I'm starting with a small binder of 68 residues, designed against a flavodoxin-like domain-containing protein from Mycobacteriales. Everything here, structures and outcomes alike, is computed from modelled interfaces; nothing has been measured at the bench.

The target: MRTVIVYESMFGNTRAIAEAIGEGVAEHSDVTVLNLDDITEGALADVDLVVAGGPTHTFGMSRPQTRLDAANRQPYLVTQRVSLRDWLPTLADREAVVDVAVFCTKAAAPRWLPGSAAHSAARALKHRHIGLAAKPVVFHVEGMQGPLVPGELDRARDWGAELAHATKDLKRRRR
The starting binder: MTIKEVLDKAKEILTPYEYEDFSADLREMNEEEIREEGLDGLVDGVDSEDKMVRELKAYVEITRNYPN

This is the structural model for those sequences.
Amino acid sequence: MRTVIVYESMFGNTRAIAEAIGEGVAEHSDVTVLNLDDITEGALADVDLVVAGGPTHTFGMSRPQTRLDAANRQPYLVTQRVSLRDWLPTLADREAVVDVAVFCTKAAAPRWLPGSAAHSAARALKHRHIGLAAKPVVFHVEGMQGPLVPGELDRARDWGAELAHATKDLKRRRR
Amino acid sequence: MTIKEVLDKAKEILTPYEYEDFSADLREMNEEEIREEGLDGLVDGVDSEDKMVRELKAYVEITRNYPN
Repeated sequence: MRTVIVYESMFGNTRAIAEAIGEGVAEHSDVTVLNLDDITEGALADVDLVVAGGPTHTFGMSRPQTRLDAANRQPYLVTQRVSLRDWLPTLADREAVVDVAVFCTKAAAPRWLPGSAAHSAARALKHRHIGLAAKPVVFHVEGMQGPLVPGELDRARDWGAELAHATKDLKRRRR
Repeated sequence: MTIKEVLDKAKEILTPYEYEDFSADLREMNEEEIREEGLDGLVDGVDSEDKMVRELKAYVEITRNYPN
């Protein structure tokens, strides 16, 4: 079984979560973790599971203006060219079936605030008739730039293992 | 405040793109689903309009430039 994890990240928190998810996935699957900037044609060849994530820009996936604003404040964003919002629709161009899961990072406070990049991603995939292998998952950061809330890297690792185990079981039954 | 009152007031504060992301899932979720997402504060009621407005404005003023 082969898994690709792709991420958009501004300050490194989403990259750290993606890498932790990758550690968990590795228990059951071959895994590659890729910055969206680094995806090449053919990167998803023979992939059974795609895990995609990005930072929450206020209440959803990044938009051109919010990316420009971030770039004006920080000189070296982790992801500079390819956004999650622009990349996800390309999954609809595939003929091969792939399981998809989505995640994000989001500020932990205030706790009553709805919306996340993961839920925005899930809606975008639903509009294109791409089913999710699991519910969207939100990983929390303290403040605006981090650090991650204690325990979130462990939670990301556990979630990755659960996803890969579940996908491996489904693939076994399909055989 | 009720969830409807929160949504009505947020619409006055947020840009249309922000409001769509803020509100889209709430329109389709019941109270149990909202609690499962960790949003108990919406179900239990936000304390007051003044607190809601302060917290929402403070959040958007910061996060528009510092995504996570």

Two binder helices, the second and third, do most of the touching. From helix 2, Phe22 rests on the target's Phe59, Trp112 and Pro114, while Asp21 and Asp25 face target arginines: Arg63, Arg85 and Arg123 for the first, Arg123 for the second. From helix 3, Met52 and Leu56 lie against Trp112, and Tyr59 reaches Thr58 and Phe59. The binder's tail settles near the target's His57, Ala70 and Lys106. Each candidate changes the incumbent, the best design so far, and you can guess each outcome as we go.

## Candidate 1: positions 41 and 67

Applied to this binder, methionine in place of Gly41 together with lysine in place of Pro67 is predicted to be neutral for binding the target. The starting design remains the incumbent. Both residues sit in loops. Met41 gains a greasy contact with the target's Trp112, which Gly41 hardly reached. Lys67 keeps His57 and adds Thr66, but gives up Met10 and Ala70. Nearby, Asn65 loses Arg73 and Val46 loses Trp112, so gains and losses probably offset.

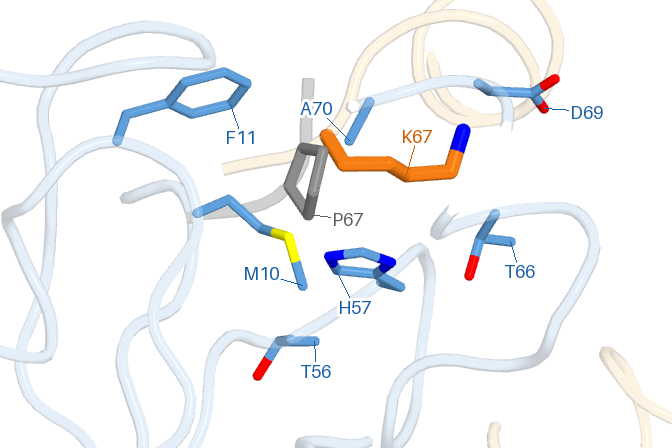
Lysine (orange) in place of Pro67 (gray), with the target's Met10, Phe11, Thr56, His57, Thr66, Asp69 and Ala70 in blue. The close-ups each come from a single predicted structure, whose polar contacts are dashed; the discussion ignores those that don't recur across predictions.

## Candidate 2: positions 28 and 64

The variant with histidine in place of Glu28 and leucine in place of Arg64 shows predicted affinity parity, and the incumbent stays. Position 28, on helix 2, has no steady target contact before or after. Position 64, on helix 3, only grazes Thr58, Thr66 and Asp69 either way. With so little contact at either site, a small effect is plausible.

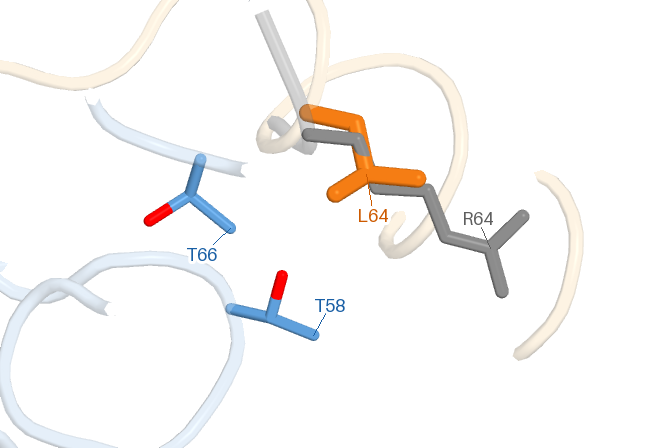
Leucine in place of Arg64, drawn with the target's Thr58 and Thr66.

## Candidate 3: position 56

Where valine takes the place of Leu56, this binder's predicted affinity slips, so the incumbent is kept. Leu56, on helix 3, lies against the target's Trp112; Val56 has no steady contact, and the whole pose shifts. Tyr17 swaps Arg63 for Gln65 and Asp69, while Leu14 and Glu18 both leave Phe59. The likely reason is size: valine is shorter and offers Trp112 less greasy surface.

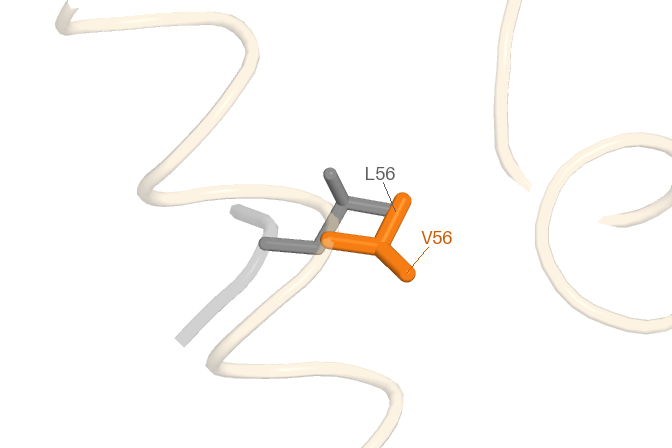
Valine in place of Leu56, with the old binder laid onto the new pose; no target residue is close enough to be drawn.

## Candidate 4: position 56 again

With tyrosine in place of Leu56, the binder is predicted to hold the target much less firmly, and the incumbent stands. This time the model doesn't settle on a trustworthy pose, so there are no new contacts to read. Tyrosine is bulkier than leucine and carries a polar hydroxyl; either could be unwelcome beside Trp112, but the model can't tell us which.

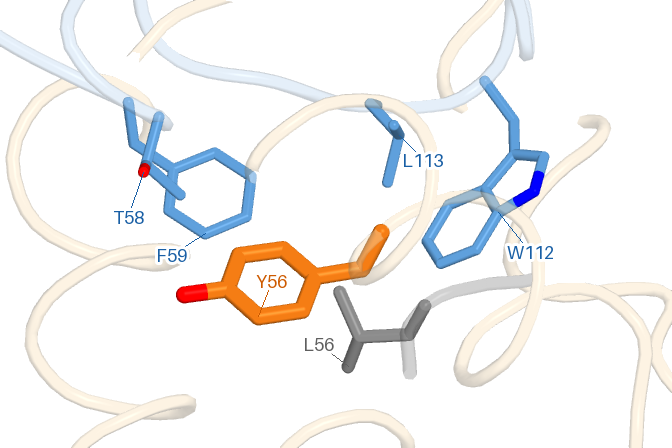
Tyrosine in place of Leu56, laid onto the earlier design's pose, with the target's Thr58, Phe59, Trp112 and Leu113.

## Candidate 5: position 64 alone

Applied to this binder, leucine in place of Arg64 is predicted to be neutral for binding the target. The incumbent is unchanged. Without the histidine at 28, Leu64 now rests on the target's Thr66. Leu56 also picks up Phe59, but Thr63 leaves Met144 and Asn68 leaves Lys106. Arg64 made only glancing contact, so giving up its charge probably costs little.

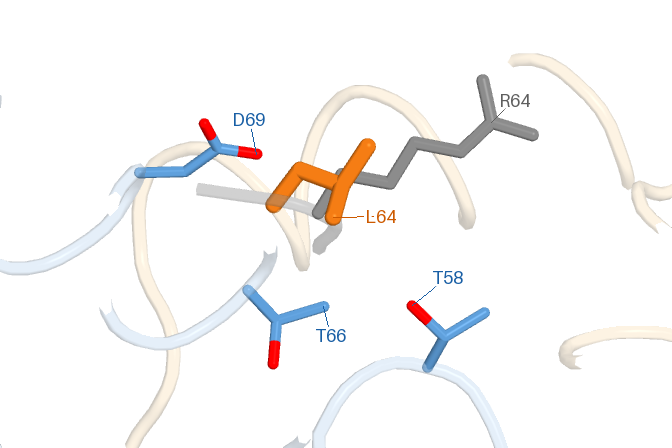
Leucine in place of Arg64, beside the target's Thr58, Thr66 and Asp69.

## Candidate 6: positions 21 and 26

The variant with asparagine in place of Asp21 and phenylalanine in place of Leu26 shows a predicted affinity loss, and the incumbent remains. Both positions are on helix 2. Asp21 had salt bridges to Arg63, Arg85 and Arg123, and Leu26 touched Pro114. After a shift in pose, neither new residue keeps a steady contact, and Glu37 loses His119. Asparagine has no charge to offer those arginines, which may contribute, but the pair can't be separated here.

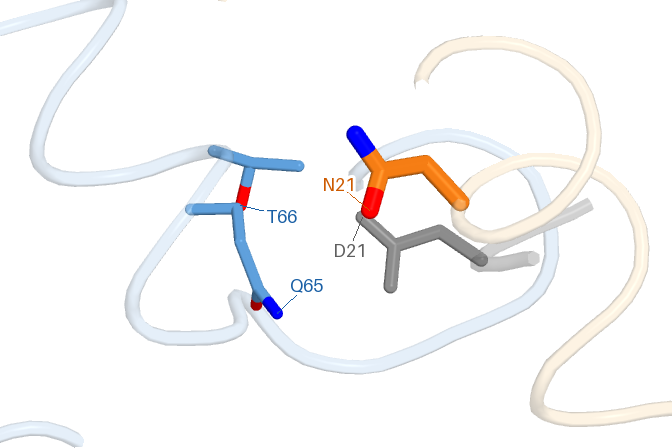
Asparagine in place of Asp21, with the old binder laid onto the new pose and the target's Gln65 and Thr66 drawn.

## Candidate 7: position 21 alone

Where serine takes the place of Asp21, the predicted affinity slips, and the incumbent holds its place. Ser21 still touches the target's Phe59, but Gly60 and all three arginine salt bridges are gone. Glu37 now rests on His119, evidently not enough to compensate. The simplest inference is lost charge: serine is small and neutral, and this patch of the target is strongly positive.

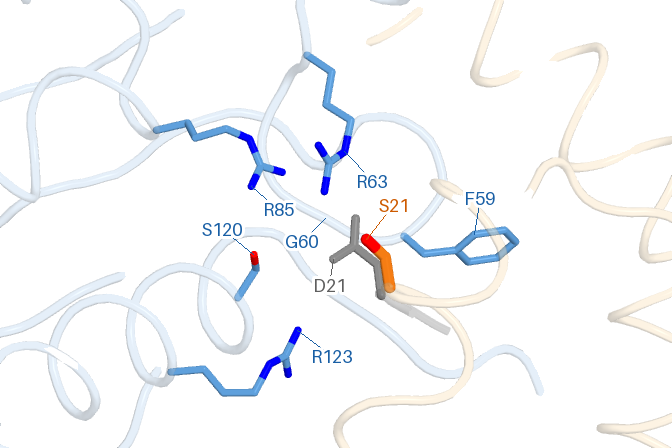
Serine in place of Asp21, facing the target's Phe59, Gly60, Arg63, Arg85, Ser120 and Arg123.

## Candidate 8: position 62

With arginine in place of Ile62, the binder is predicted to hold the target more firmly, and this design becomes the new incumbent. On helix 3, Ile62 had been resting on Met144. Arg62 trades that for a hydrogen bond to the backbone of the target's Ala108. Elsewhere, Asp40 gains a salt bridge with Arg111 and Tyr59 gains Ala109, although Asp21 loses its bridge to Arg123. A long, polar side chain probably suits this spot because it can reach exposed backbone.

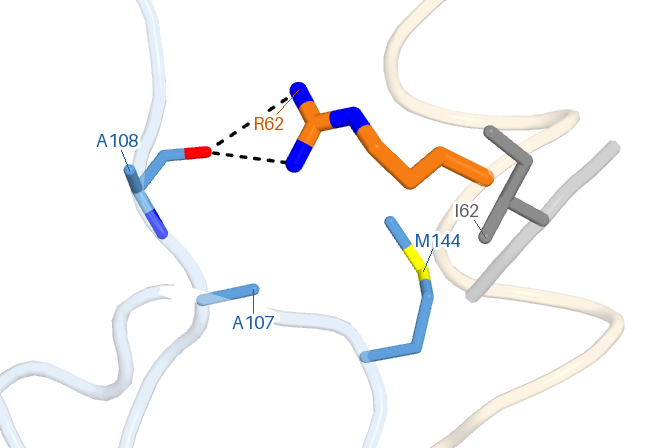
Arginine in place of Ile62, with the target's Ala107, Ala108 and Met144.

## Candidate 9: back to position 56

Applied to this binder, serine in place of Leu56 is predicted to be strongly detrimental to binding the target. The arginine-62 design stays as incumbent. Ser56 still touches Trp112, yet Val6 and Phe22 both lose that same tryptophan, and Glu18 loses Phe59. Serine is small and polar, so it likely gives this greasy area too little to hold.

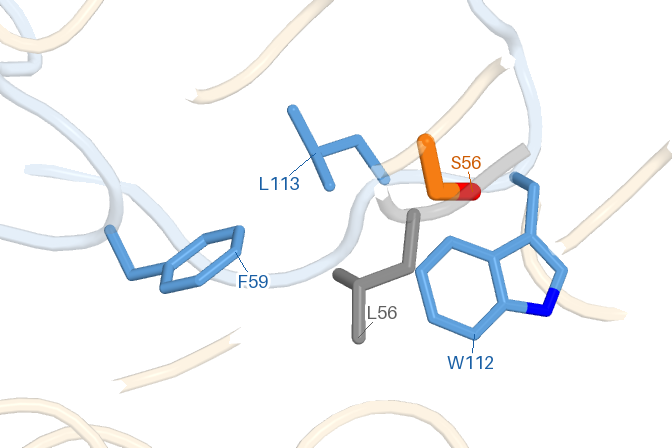
Serine in place of Leu56, near the target's Phe59, Trp112 and Leu113.

## Candidate 10: position 22

The variant with aspartate in place of Phe22 shows a large predicted affinity loss, and the incumbent stays. On helix 2, Phe22 sits among Phe59, Trp112, Leu113 and Pro114. Asp22 touches only Thr58, and the pose shifts. Asp25 moves onto Phe59, Gly60 and Arg63, while Asp21 leaves Phe59. A charged side chain is probably a poor match for such a greasy pocket, even with arginines nearby.

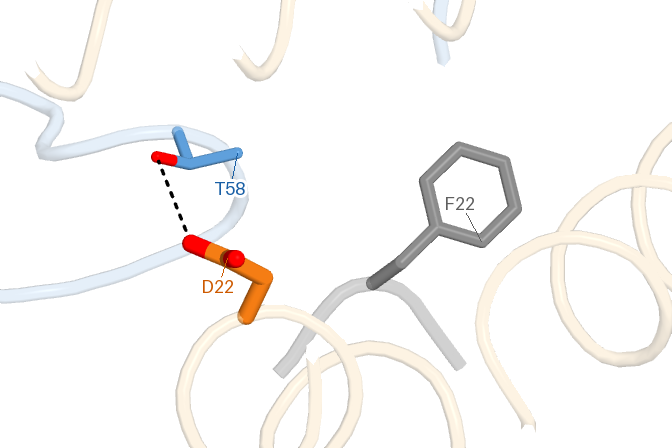
Aspartate in place of Phe22, with the old binder laid onto the new pose and the target's Thr58 drawn.

## Candidate 11: position 33

Where arginine takes the place of Glu33, this binder's predicted affinity climbs, and the design is carried forward as incumbent, keeping Arg62. Yet position 33, on helix 2, has no steady target contact before or after. Asp25 gains Pro114 and Gly115, including a hydrogen bond to Gly115's backbone, while Val6, Glu37 and Leu39 lose contacts. Those changes don't clearly explain the improvement.

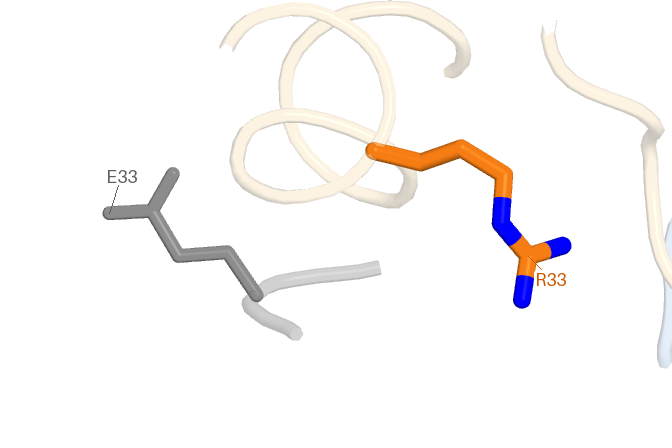
Arginine in place of Glu33, with the old binder laid onto the new pose; no target residue is close enough to be drawn.

## Candidate 12: position 17

With tryptophan in place of Tyr17, the binder is predicted to hold the target just as firmly, so the incumbent stays. This helix 2 residue rests on the target's Arg63; Trp17 does the same and adds Thr66. One flat aromatic replaces another, which probably explains the small effect.

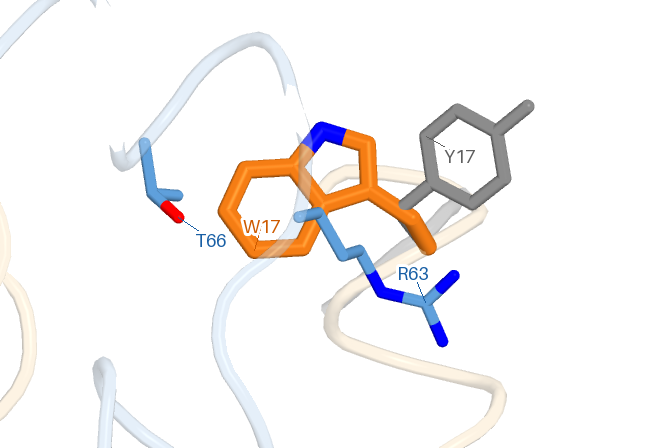
Tryptophan in place of Tyr17, against the target's Arg63 and Thr66.

## Candidate 13: position 26

Applied to this binder, isoleucine in place of Leu26 is predicted to be detrimental to binding the target, and the incumbent is retained. Ile26 still rests on Pro114. The losses are at its neighbors: Asp25 drops its hydrogen bond to Gly115's backbone, and Leu56 leaves Phe59. Greasiness barely changes, so the different side-chain shape may be what disturbs them.

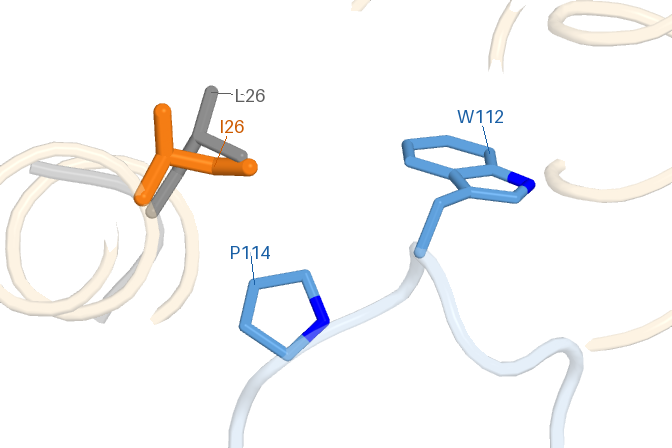
Isoleucine in place of Leu26, with the target's Trp112 and Pro114.

## Candidate 14: positions 26 and 66

The variant with alanine in place of Leu26 and phenylalanine in place of Tyr66 shows predicted affinity parity; the incumbent doesn't change. Ala26 still meets Pro114. In the loop after helix 3, Phe66 keeps Arg73, Met144 and Gln145, as Tyr66 did. Keeping an aromatic ring there may be enough, though one mutation could be masking the other.

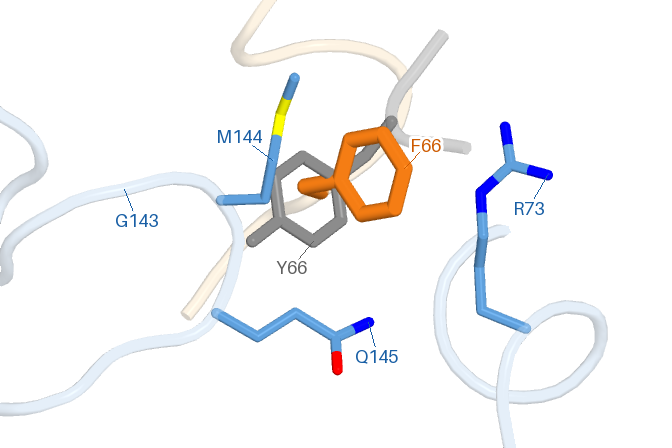
Phenylalanine in place of Tyr66, near the target's Arg73, Gly143, Met144 and Gln145.

## Candidate 15: positions 21 and 25

Where tyrosine takes the place of Asp21 and tryptophan that of Asp25, the predicted affinity slips badly, and the incumbent remains. Tyr21 keeps a hydrogen bond to Arg85 but loses the salt bridges to Arg63 and Arg85. Trp25 spreads over more of the target, adding His119 and Ser120, but loses the salt bridge to Arg123. Extra aromatic surface probably doesn't repay two missing negative charges. The pair leaves each share unknown.

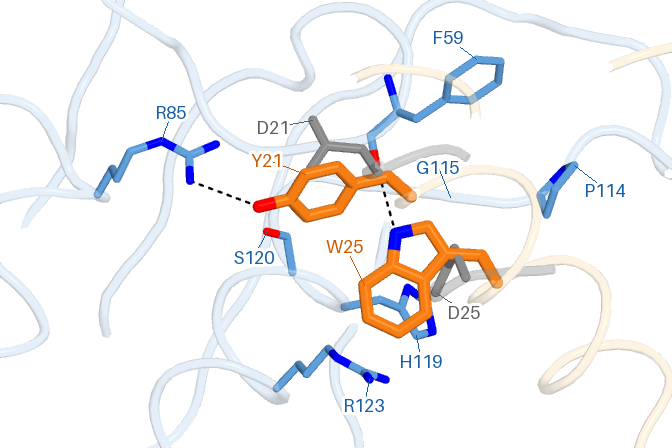
Tyrosine in place of Asp21 and tryptophan in place of Asp25, with the target's Phe59, Arg85, Pro114, Gly115, His119, Ser120 and Arg123.

## Candidate 16: positions 22 and 26

With leucine in place of Phe22 and phenylalanine in place of Leu26, the binder is predicted to hold the target more firmly, and it becomes the incumbent, with Arg62 and Arg33 still aboard. Leu22 keeps Phe59 and Pro114 and exchanges Trp112 for Leu113. Phe26 stays on Pro114. Val6 regains Trp112 and Tyr59 adds Ala108, while Glu20 loses Arg63 and Leu56 loses Phe59. Both new side chains are greasy, which fits this surface, but the credit belongs to the pair.

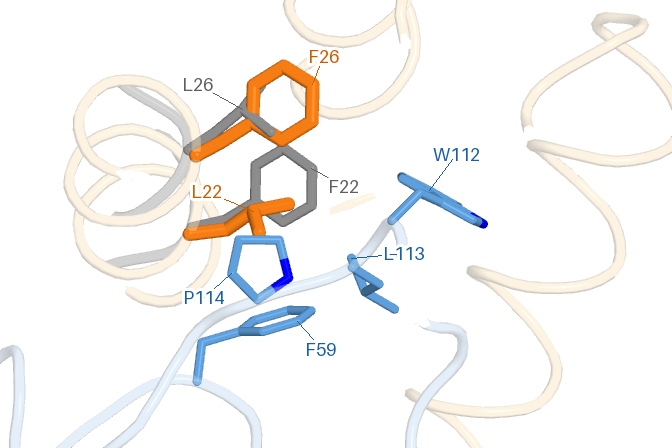
Leucine in place of Phe22 and phenylalanine in place of Leu26, with the target's Phe59, Trp112, Leu113 and Pro114.

## Candidate 17: position 62 again

Applied to this binder, lysine in place of Arg62 is predicted to be neutral for binding the target, so the incumbent keeps its arginine. Lys62 retains the hydrogen bond to Ala108's backbone and also rests on Met144. Both side chains are long and positively charged, a likely reason they perform alike.

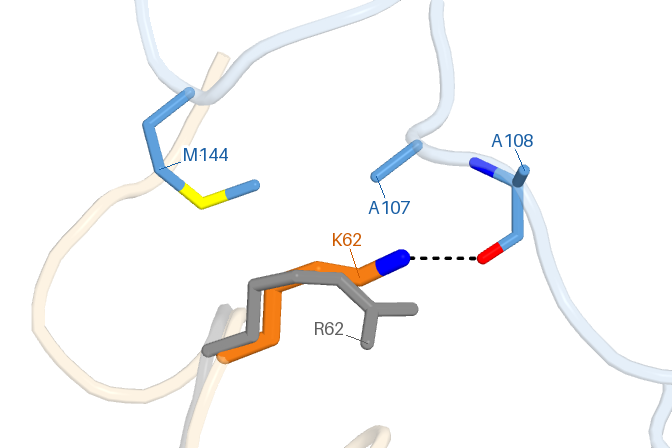
Lysine in place of Arg62, with the target's Ala107, Ala108 and Met144.

## Where we end up

The best design overall is the incumbent from candidate 16. It carries Leu22, Phe26, Arg33 and Arg62, and its predicted affinity is far better than the starting design's.

The final binder: MTIKEVLDKAKEILTPYEYEDLSADFREMNEERIREEGLDGLVDGVDSEDKMVRELKAYVERTRNYPN

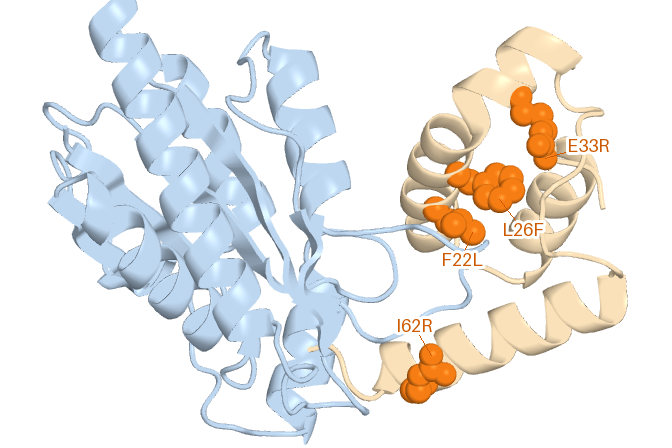
The whole final complex, target in pale blue and binder in pale orange, with the side chains that differ from the start as orange spheres.

## What this target wants

The predictions favor a greasy center framed by charge. At position 56, keep leucine against Trp112: valine, tyrosine and serine all fare worse. Position 22 wants a greasy side chain near Phe59 and Pro114, and aspartate there is to be avoided. Leucine does well at 22, though only tested alongside Phe26.

Position 26, over Pro114, is subtler. Isoleucine alone hurts, alanine is tolerated alongside Phe66, and phenylalanine appears in both a losing pair and a winning one. Judge it with its neighbors.

Keep aspartate at 21, facing the target's arginines; serine alone weakens the prediction. Asp25 also looks worth keeping, but it was only replaced together with Asp21. At 62, favor a long, positive side chain that can reach Ala108's backbone: arginine improves on isoleucine, and lysine matches arginine.

Position 17 accepts either tyrosine or tryptophan on Arg63, and position 64 tolerates leucine. Arginine at 33 helps in the prediction without touching the target, so take it as an observation, not a rule. Tyr59, Met52 and Val46 also line the modelled interface, but nobody has tested them here.